The target is small nuclear ribonucleoprotein E.

Target sequence: MATRGPQTKVQKVMVQPINLIFRYLQNRSRIQVWLYEQSSTRIEGYIIGFDEYMNLVLDDAEEILIKKNQRKKIGRILLKGDNISLIQQVQTTGAQTK

Starting nanobody, numbered sequentially along the chain: QVQLVESGGRLVQTGGSLRLSCAASGDISGLKFMGWFRQAPGKEREFVAAISWSSGSTYYADSVAGRFTISRDNAKNTVALQMNSLKPEDTAIYYCAAIVMSFTRGPGLYWGQGTQVTVSS

Structure prediction before any mutation:
Amino acid sequence: MATRGPQTKVQKVMVQPINLIFRYLQNRSRIQVWLYEQSSTRIEGYIIGFDEYMNLVLDDAEEILIKKNQRKKIGRILLKGDNISLIQQVQTTGAQTK
Amino acid sequence: QVQLVESGGRLVQTGGSLRLSCAASGDISGLKFMGWFRQAPGKEREFVAAISWSSGSTYYADSVAGRFTISRDNAKNTVALQMNSLKPEDTAIYYCAAIVMSFTRGPGLYWGQGTQVTVSS
């Protein structure tokens, strides 16, 4: 009788997104969101709403064109959770004062 | 304006079970999520479990999946954490947490005072 070997399932890095939402709301931090299939573009903003599917409402949002080093203000937006590959806190150590 | 009160923490033996409870009160009409975090001595506070208030969908840290069960009672605005097969590494202060959408303040995160769980060998 043959037994199957262990099954391996590759999981996305955004496992446990709910605990990241808890932390970012605690700090009221600006976040940067990496988009699935749009590696040259990122979105920044403040979380003012979310749901269990990781759909996010961001306020004061900016689109960041990485290769052009350009930022475009886009206001209040909805990001669909299935388009999000990574969320991280923005470090604001004085770079925005220029 | 949001109060969270935990109860149920105590000393238990390895392999034992314990049920924690948390009641939410105050300006909670916009309650979206409740959950549990824990903090062991010398460590950062870590996520344990959460539940969506509208759908009942549940979320667990890998370290507790299969052993802990989160549940809710919407009528009483309470959340419970059933902890089975307890291990010494589950020893921590357990904090109730809630996310509430307030009309005047937007989304807010609220914490309880914590309840001590000690698992002896």

Nothing here is measured in a lab: every structure and every outcome is a computed prediction.

## Mutant 1: S55Y+P107Y

Relative to the starting design, our first template, would S55Y+P107Y be expected to raise or lower binding? Lower it, most likely.

In the template, binder S55 in CDR2 hydrogen-bonds to target E52, and binder P107 in CDR3 rests against target L25 and I48. The mutant has no reliable placement on the target. Tyrosine may be too bulky at either site, but the two effects cannot be separated.

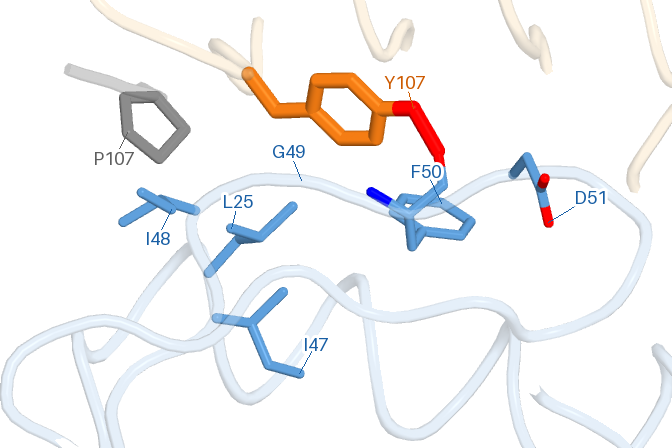
P107Y near target L25, I48 and F50, with the old side chain gray, the new one orange and target residues blue. The close-ups each come from a single predicted structure, whose polar contacts are dashed; the description keeps to bonds found in a majority of the models.

## Mutant 2: S102D

Would you expect S102D to destabilise the binder–target complex? No, predicted stability stays about the same.

Neither serine nor aspartate at this CDR3 position keeps a lasting contact with the target, so the new charge probably has little to act on. The template is unchanged.

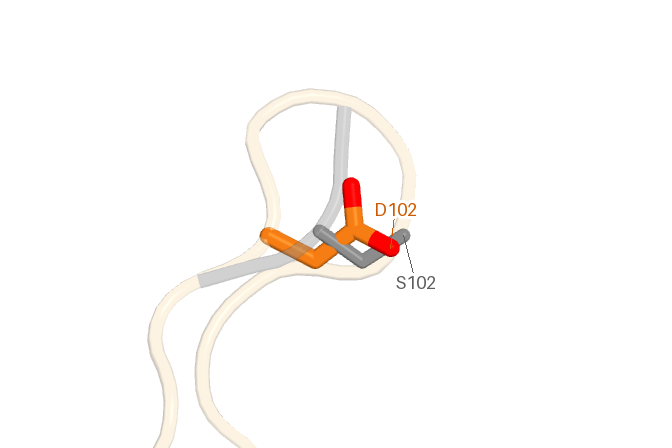
S102D, with no target residue close enough to be drawn.

## Mutant 3: F33Y+L109D

Is the F33Y+L109D mutant predicted to bind more strongly? No, it appears to bind more weakly, and is dropped.

Binder F33 in CDR1 lies against target I18, F50 and E52, while binder L109 in CDR3 covers target F22, L25 and Q26. No trustworthy arrangement emerges for the mutant. Both substitutions bring polar groups to a largely hydrophobic surface, and burying either could be costly.

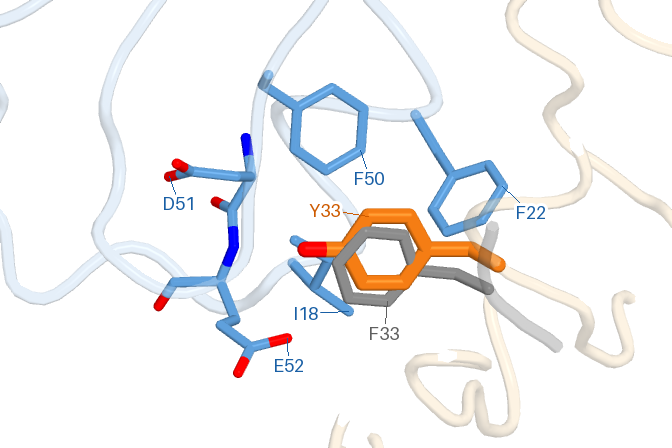
F33Y among target I18, F22, F50, D51 and E52.

## Mutant 4: R105S

Does R105S strengthen or weaken the modelled complex? It strengthens it, and this mutant becomes the template.

Position 105 in CDR3 has no persistent target contact before or after, yet the binder shifts its seat. Binder E44 gains a salt bridge to target R23, and binder A50 meets target F22. Meanwhile binder A97 leaves target F22, and binder I99 and P107 leave target L25. The benefit seems indirect, and the contacts do not explain why the shift occurs.

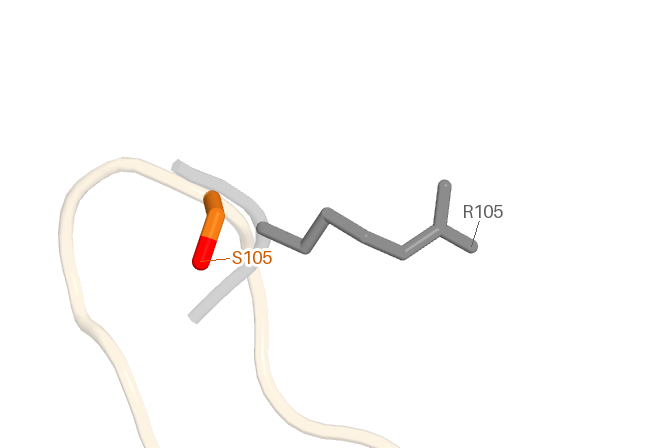
R105S, with the old binder laid onto the new pose and no target residue near enough to draw.

## Mutant 5: I99L+F103L

Is predicted binding better after I99L+F103L, or not? It is worse, so the template stays.

Within CDR3, I99 presses on target F22 and F50, while F103 has no regular partner. The mutant cannot be placed with confidence. Leucine branches farther from the backbone than isoleucine and might fit the two target rings less well, though either substitution could be responsible.

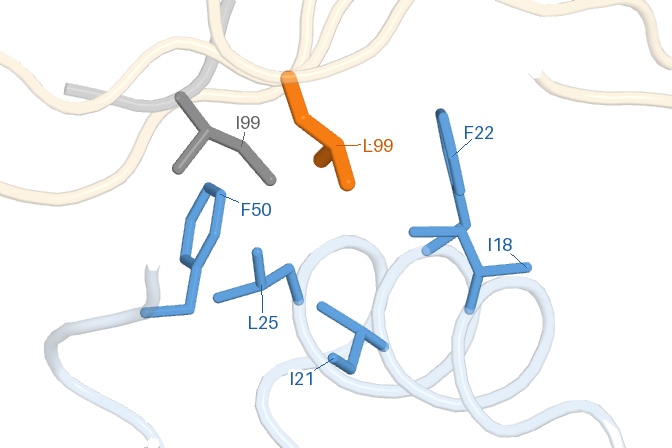
I99L beside target I18, I21, F22, L25 and F50.

## Mutant 6: S54A+S55T

Relative to the template, would S54A+S55T be expected to raise or lower binding? Lower it, most likely, and neither substitution is kept.

In CDR2, S54 only grazes target E52, whereas S55 hydrogen-bonds to it. The mutant's position on the target is uncertain. Alanine removes a hydroxyl and threonine adds a methyl beside one, so either might disturb how this loop meets the carboxylate.

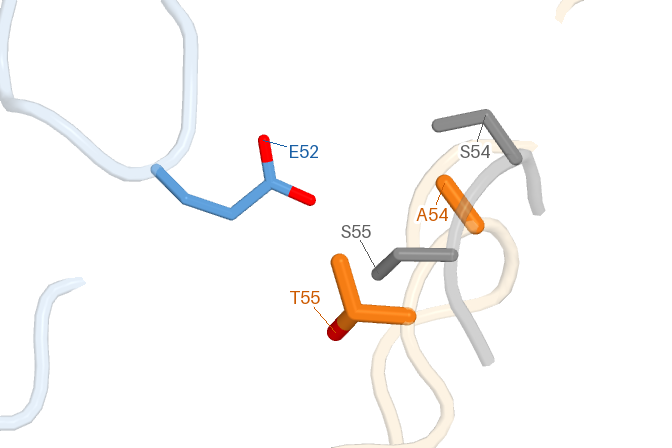
S54A+S55T next to target E52.

## Mutant 7: I99V+S102D

Would you expect I99V+S102D to destabilise the complex? No, the complex is predicted to be stabilised, and both substitutions enter the template.

Binder V99 keeps target F22 and F50 and adds L25, while binder D102, like the serine before it, has no steady partner. Elsewhere, binder F37 reaches target Q26, and binder M101 reaches target D51 and N55. Valine is one carbon smaller than isoleucine and may let CDR3 settle closer. The earlier neutral result for S102D points toward I99V as the cause, although that comparison predates the binder's shift.

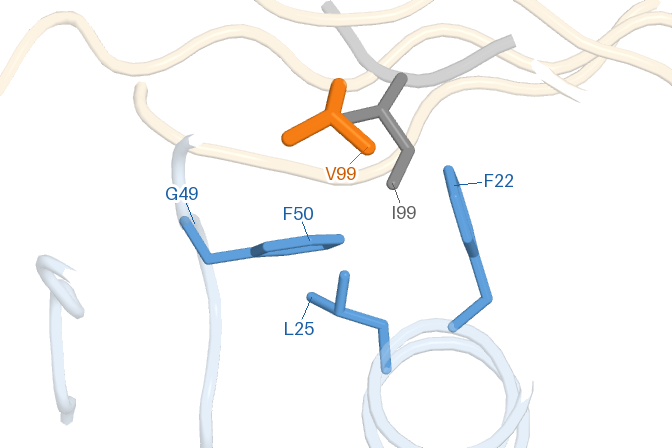
I99V with target F22, L25, G49 and F50.

## Mutant 8: F103L+P107K

Is the F103L+P107K mutant predicted to bind more strongly? Yes, it appears to, and it becomes the template.

By now binder F103 lies against target V57, R76, I77 and L78. Leucine retains V57 and R76, and both it and binder T104 gain backbone hydrogen bonds to target R76. Binder P107 sits on target I48 and V57, whereas lysine merely brushes I48. Binder F37 also loses target Q26.

The new hydrogen bonds may outweigh the lost packing, but neither substitution can be credited alone. F103L also appears in mutant 5, so its partner substitution or the template evidently matters.

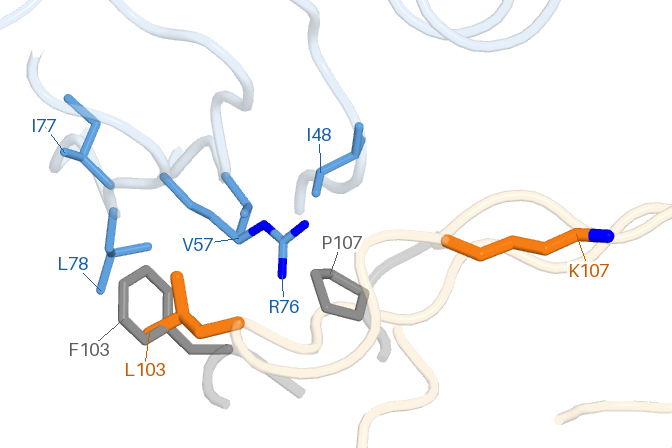
F103L+P107K with target I48, V57, R76, I77 and L78.

## Mutant 9: F33W

Does F33W strengthen or weaken the complex? In the prediction it strengthens it, and W33 is carried forward.

Tryptophan preserves the phenylalanine's contacts with target I18, F22, F50, D51 and E52, and adds a hydrogen bond to the backbone of target F50. Its indole offers both a broad face and an NH donor, which probably suits a hydrophobic site with an available backbone carbonyl. Binder F37 also regains target Q26, binder R45 forms a backbone hydrogen bond to that glutamine, and binder L103 reaches target I77.

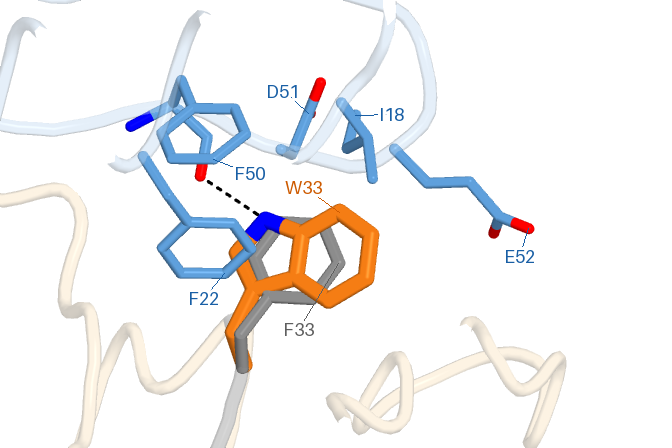
F33W among target I18, F22, F50, D51 and E52.

## Mutant 10: L103I

Is computed binding better after L103I, or not? Not better; it is essentially unchanged, and the template keeps leucine.

Isoleucine holds the backbone hydrogen bond to target R76 and the packing on R76, I77 and L78, giving up only target V57. This patch seems to accept either shape of an equally sized hydrophobic side chain.

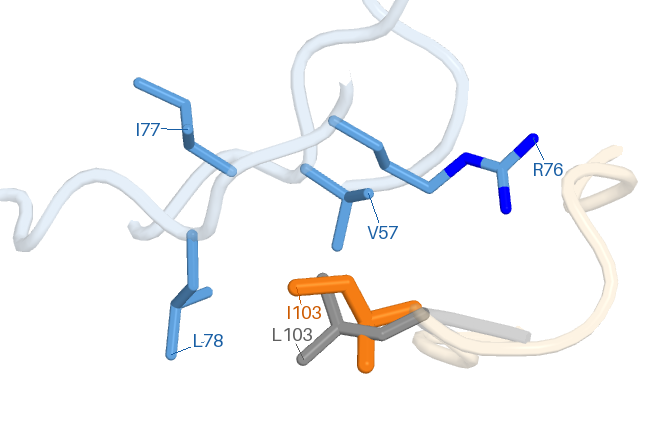
L103I against target V57, R76, I77 and L78.

## Mutant 11: S52M

Relative to the template, would S52M be expected to raise or lower binding? Lower it, most likely by a wide margin, so serine stays.

Binder S52 in CDR2 both touches target E52 and hydrogen-bonds to it. Methionine still touches it but cannot supply the bond. Binder W33 also loses target I18, D51 and E52, while binder R45 gains packing on target Q26. The longer side chain probably costs twice, removing a polar partner and crowding the tryptophan.

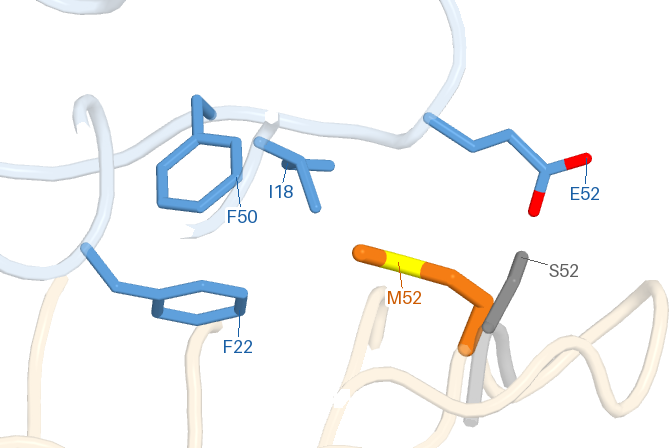
S52M near target I18, F22, F50 and E52.

## Mutant 12: W33N

Would you expect W33N to destabilise the complex? Yes, it is predicted to be greatly destabilised, and the template keeps W33.

Asparagine retains the contact with target F50 and the hydrogen bond to its backbone, but loses target I18, F22, D51 and E52. Binder R45 loses its bond to target Q26, and binder F47 and L103 part from target F22 and I77, respectively. The hydrogen bond alone is apparently not enough without the aromatic surface.

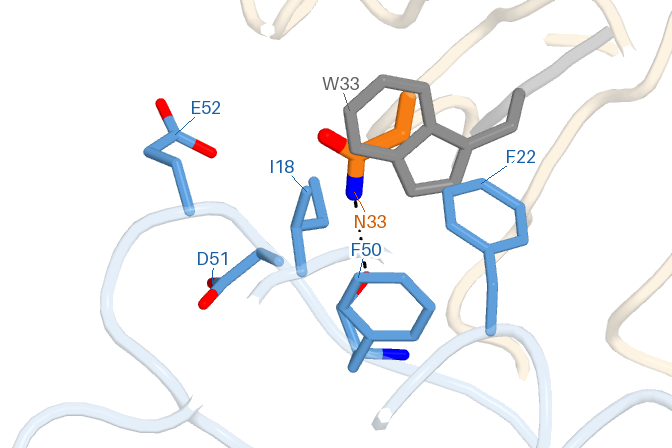
W33N among target I18, F22, F50, D51 and E52.

## Mutant 13: S57H+K107V

Is the S57H+K107V mutant predicted to bind more strongly? No, it appears to bind far more weakly, and is set aside.

Binder S57 is another CDR2 serine hydrogen-bonded to target E52, while binder K107 only skims target I48. The mutant yields no dependable placement. Histidine may be too large for the serine cluster, but valine could also alter the shape of CDR3.

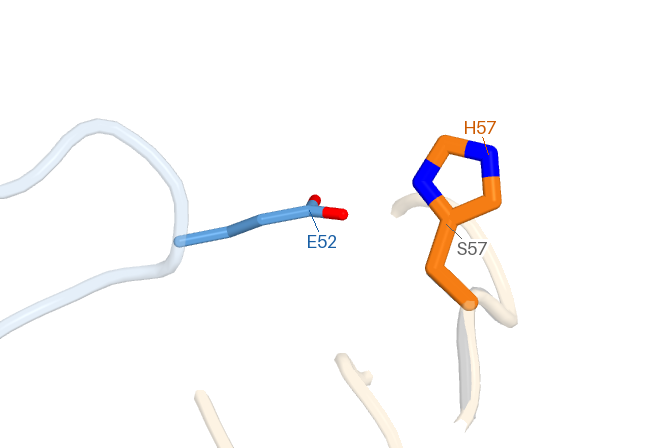
S57H beside target E52, with the mutant laid onto the earlier design's pose.

## Mutant 14: V100I

Does V100I strengthen or weaken the modelled complex? It does neither, and valine is retained.

Both side chains at this CDR3 position make only glancing contact with target I48 and G49. The extra carbon seems to find nothing further to cover.

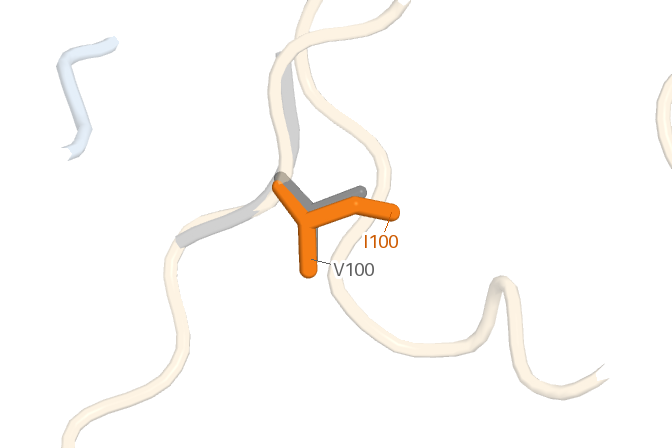
V100I, with no target residue close enough to be drawn.

## Mutant 15: L109G

Is predicted binding better after L109G, or not? It is worse, and the template stands.

Binder L109 leans on L25 and Q26 of the target helix, whereas glycine scarcely reaches target L25 and I48. Backbone hydrogen bonds from binder R45 to target Q26 and from binder T104 to target R76 also disappear. Removing the side chain probably leaves a gap and may loosen CDR3.

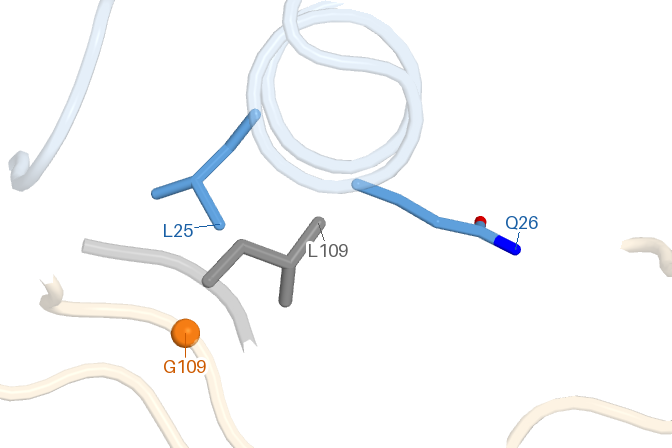
L109G next to target L25 and Q26.

## Mutant 16: Y59Q+L103V

Relative to the template, would Y59Q+L103V be expected to raise or lower binding? Lower it, most likely, so neither is adopted.

Position 59 in CDR2 touches target I18 with either side chain. Binder V103 keeps target V57 and R76, including the backbone hydrogen bond, but loses I77 and L78. Binder W33 loses its bond to target F50, and binder F37 and R45 lose their packing and bond, respectively, with target Q26. Either smaller side chain might unsettle the wider interface.

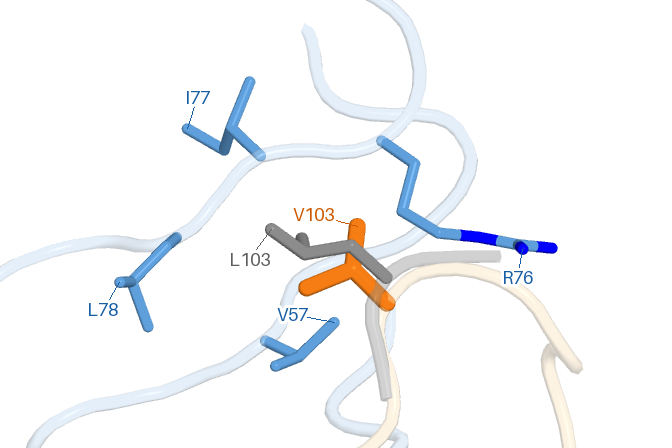
L103V against target V57, R76, I77 and L78.

## What the target favors

The best design is mutant 9, which carries F33W+I99V+S102D+F103L+R105S+P107K. It is predicted to bind far better than the start, with a confidently modelled interface.

Final sequence: QVQLVESGGRLVQTGGSLRLSCAASGDISGLKWMGWFRQAPGKEREFVAAISWSSGSTYYADSVAGRFTISRDNAKNTVALQMNSLKPEDTAIYYCAAVVMDLTSGKGLYWGQGTQVTVSS

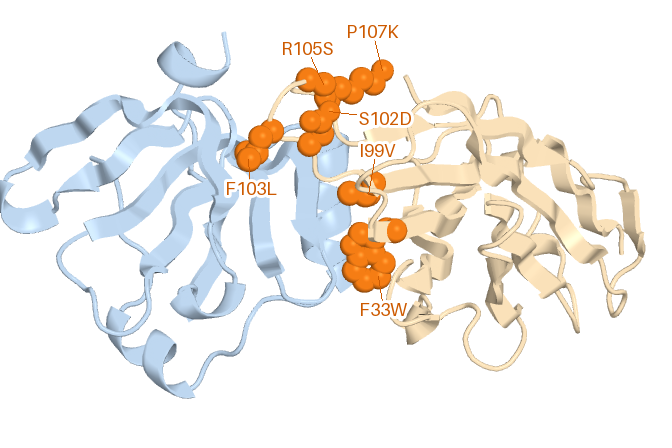
The whole final complex, with the target pale blue, the binder pale orange and side chains that differ from the start as orange spheres.

The predictions favor hydrophobic cover over target I18, F22, L25 and F50. Binder position 33 does best with tryptophan, which combines broad packing with a hydrogen bond. The best design surrounds this patch with a compact V99, L109, Y59 and the framework aromatics F37 and F47. At target E52, the predictions favor small hydroxyl donors, namely binder S52, S55 and S57.

Along the target's strands, binder M101 packs widely, and position 103 accepts leucine or isoleucine. Backbone hydrogen bonds join binder L103 and T104 to target R76, and binder G108 to target I48. The single substitutions tried at binder positions 100 and 102 make little difference, but serine is preferred to arginine at 105 despite having no steady contact.

The predictions argue against enlarging the serines around target E52, trading the aromatic at binder position 33 for a small polar residue, or stripping the hydrophobic side chain from binder position 109.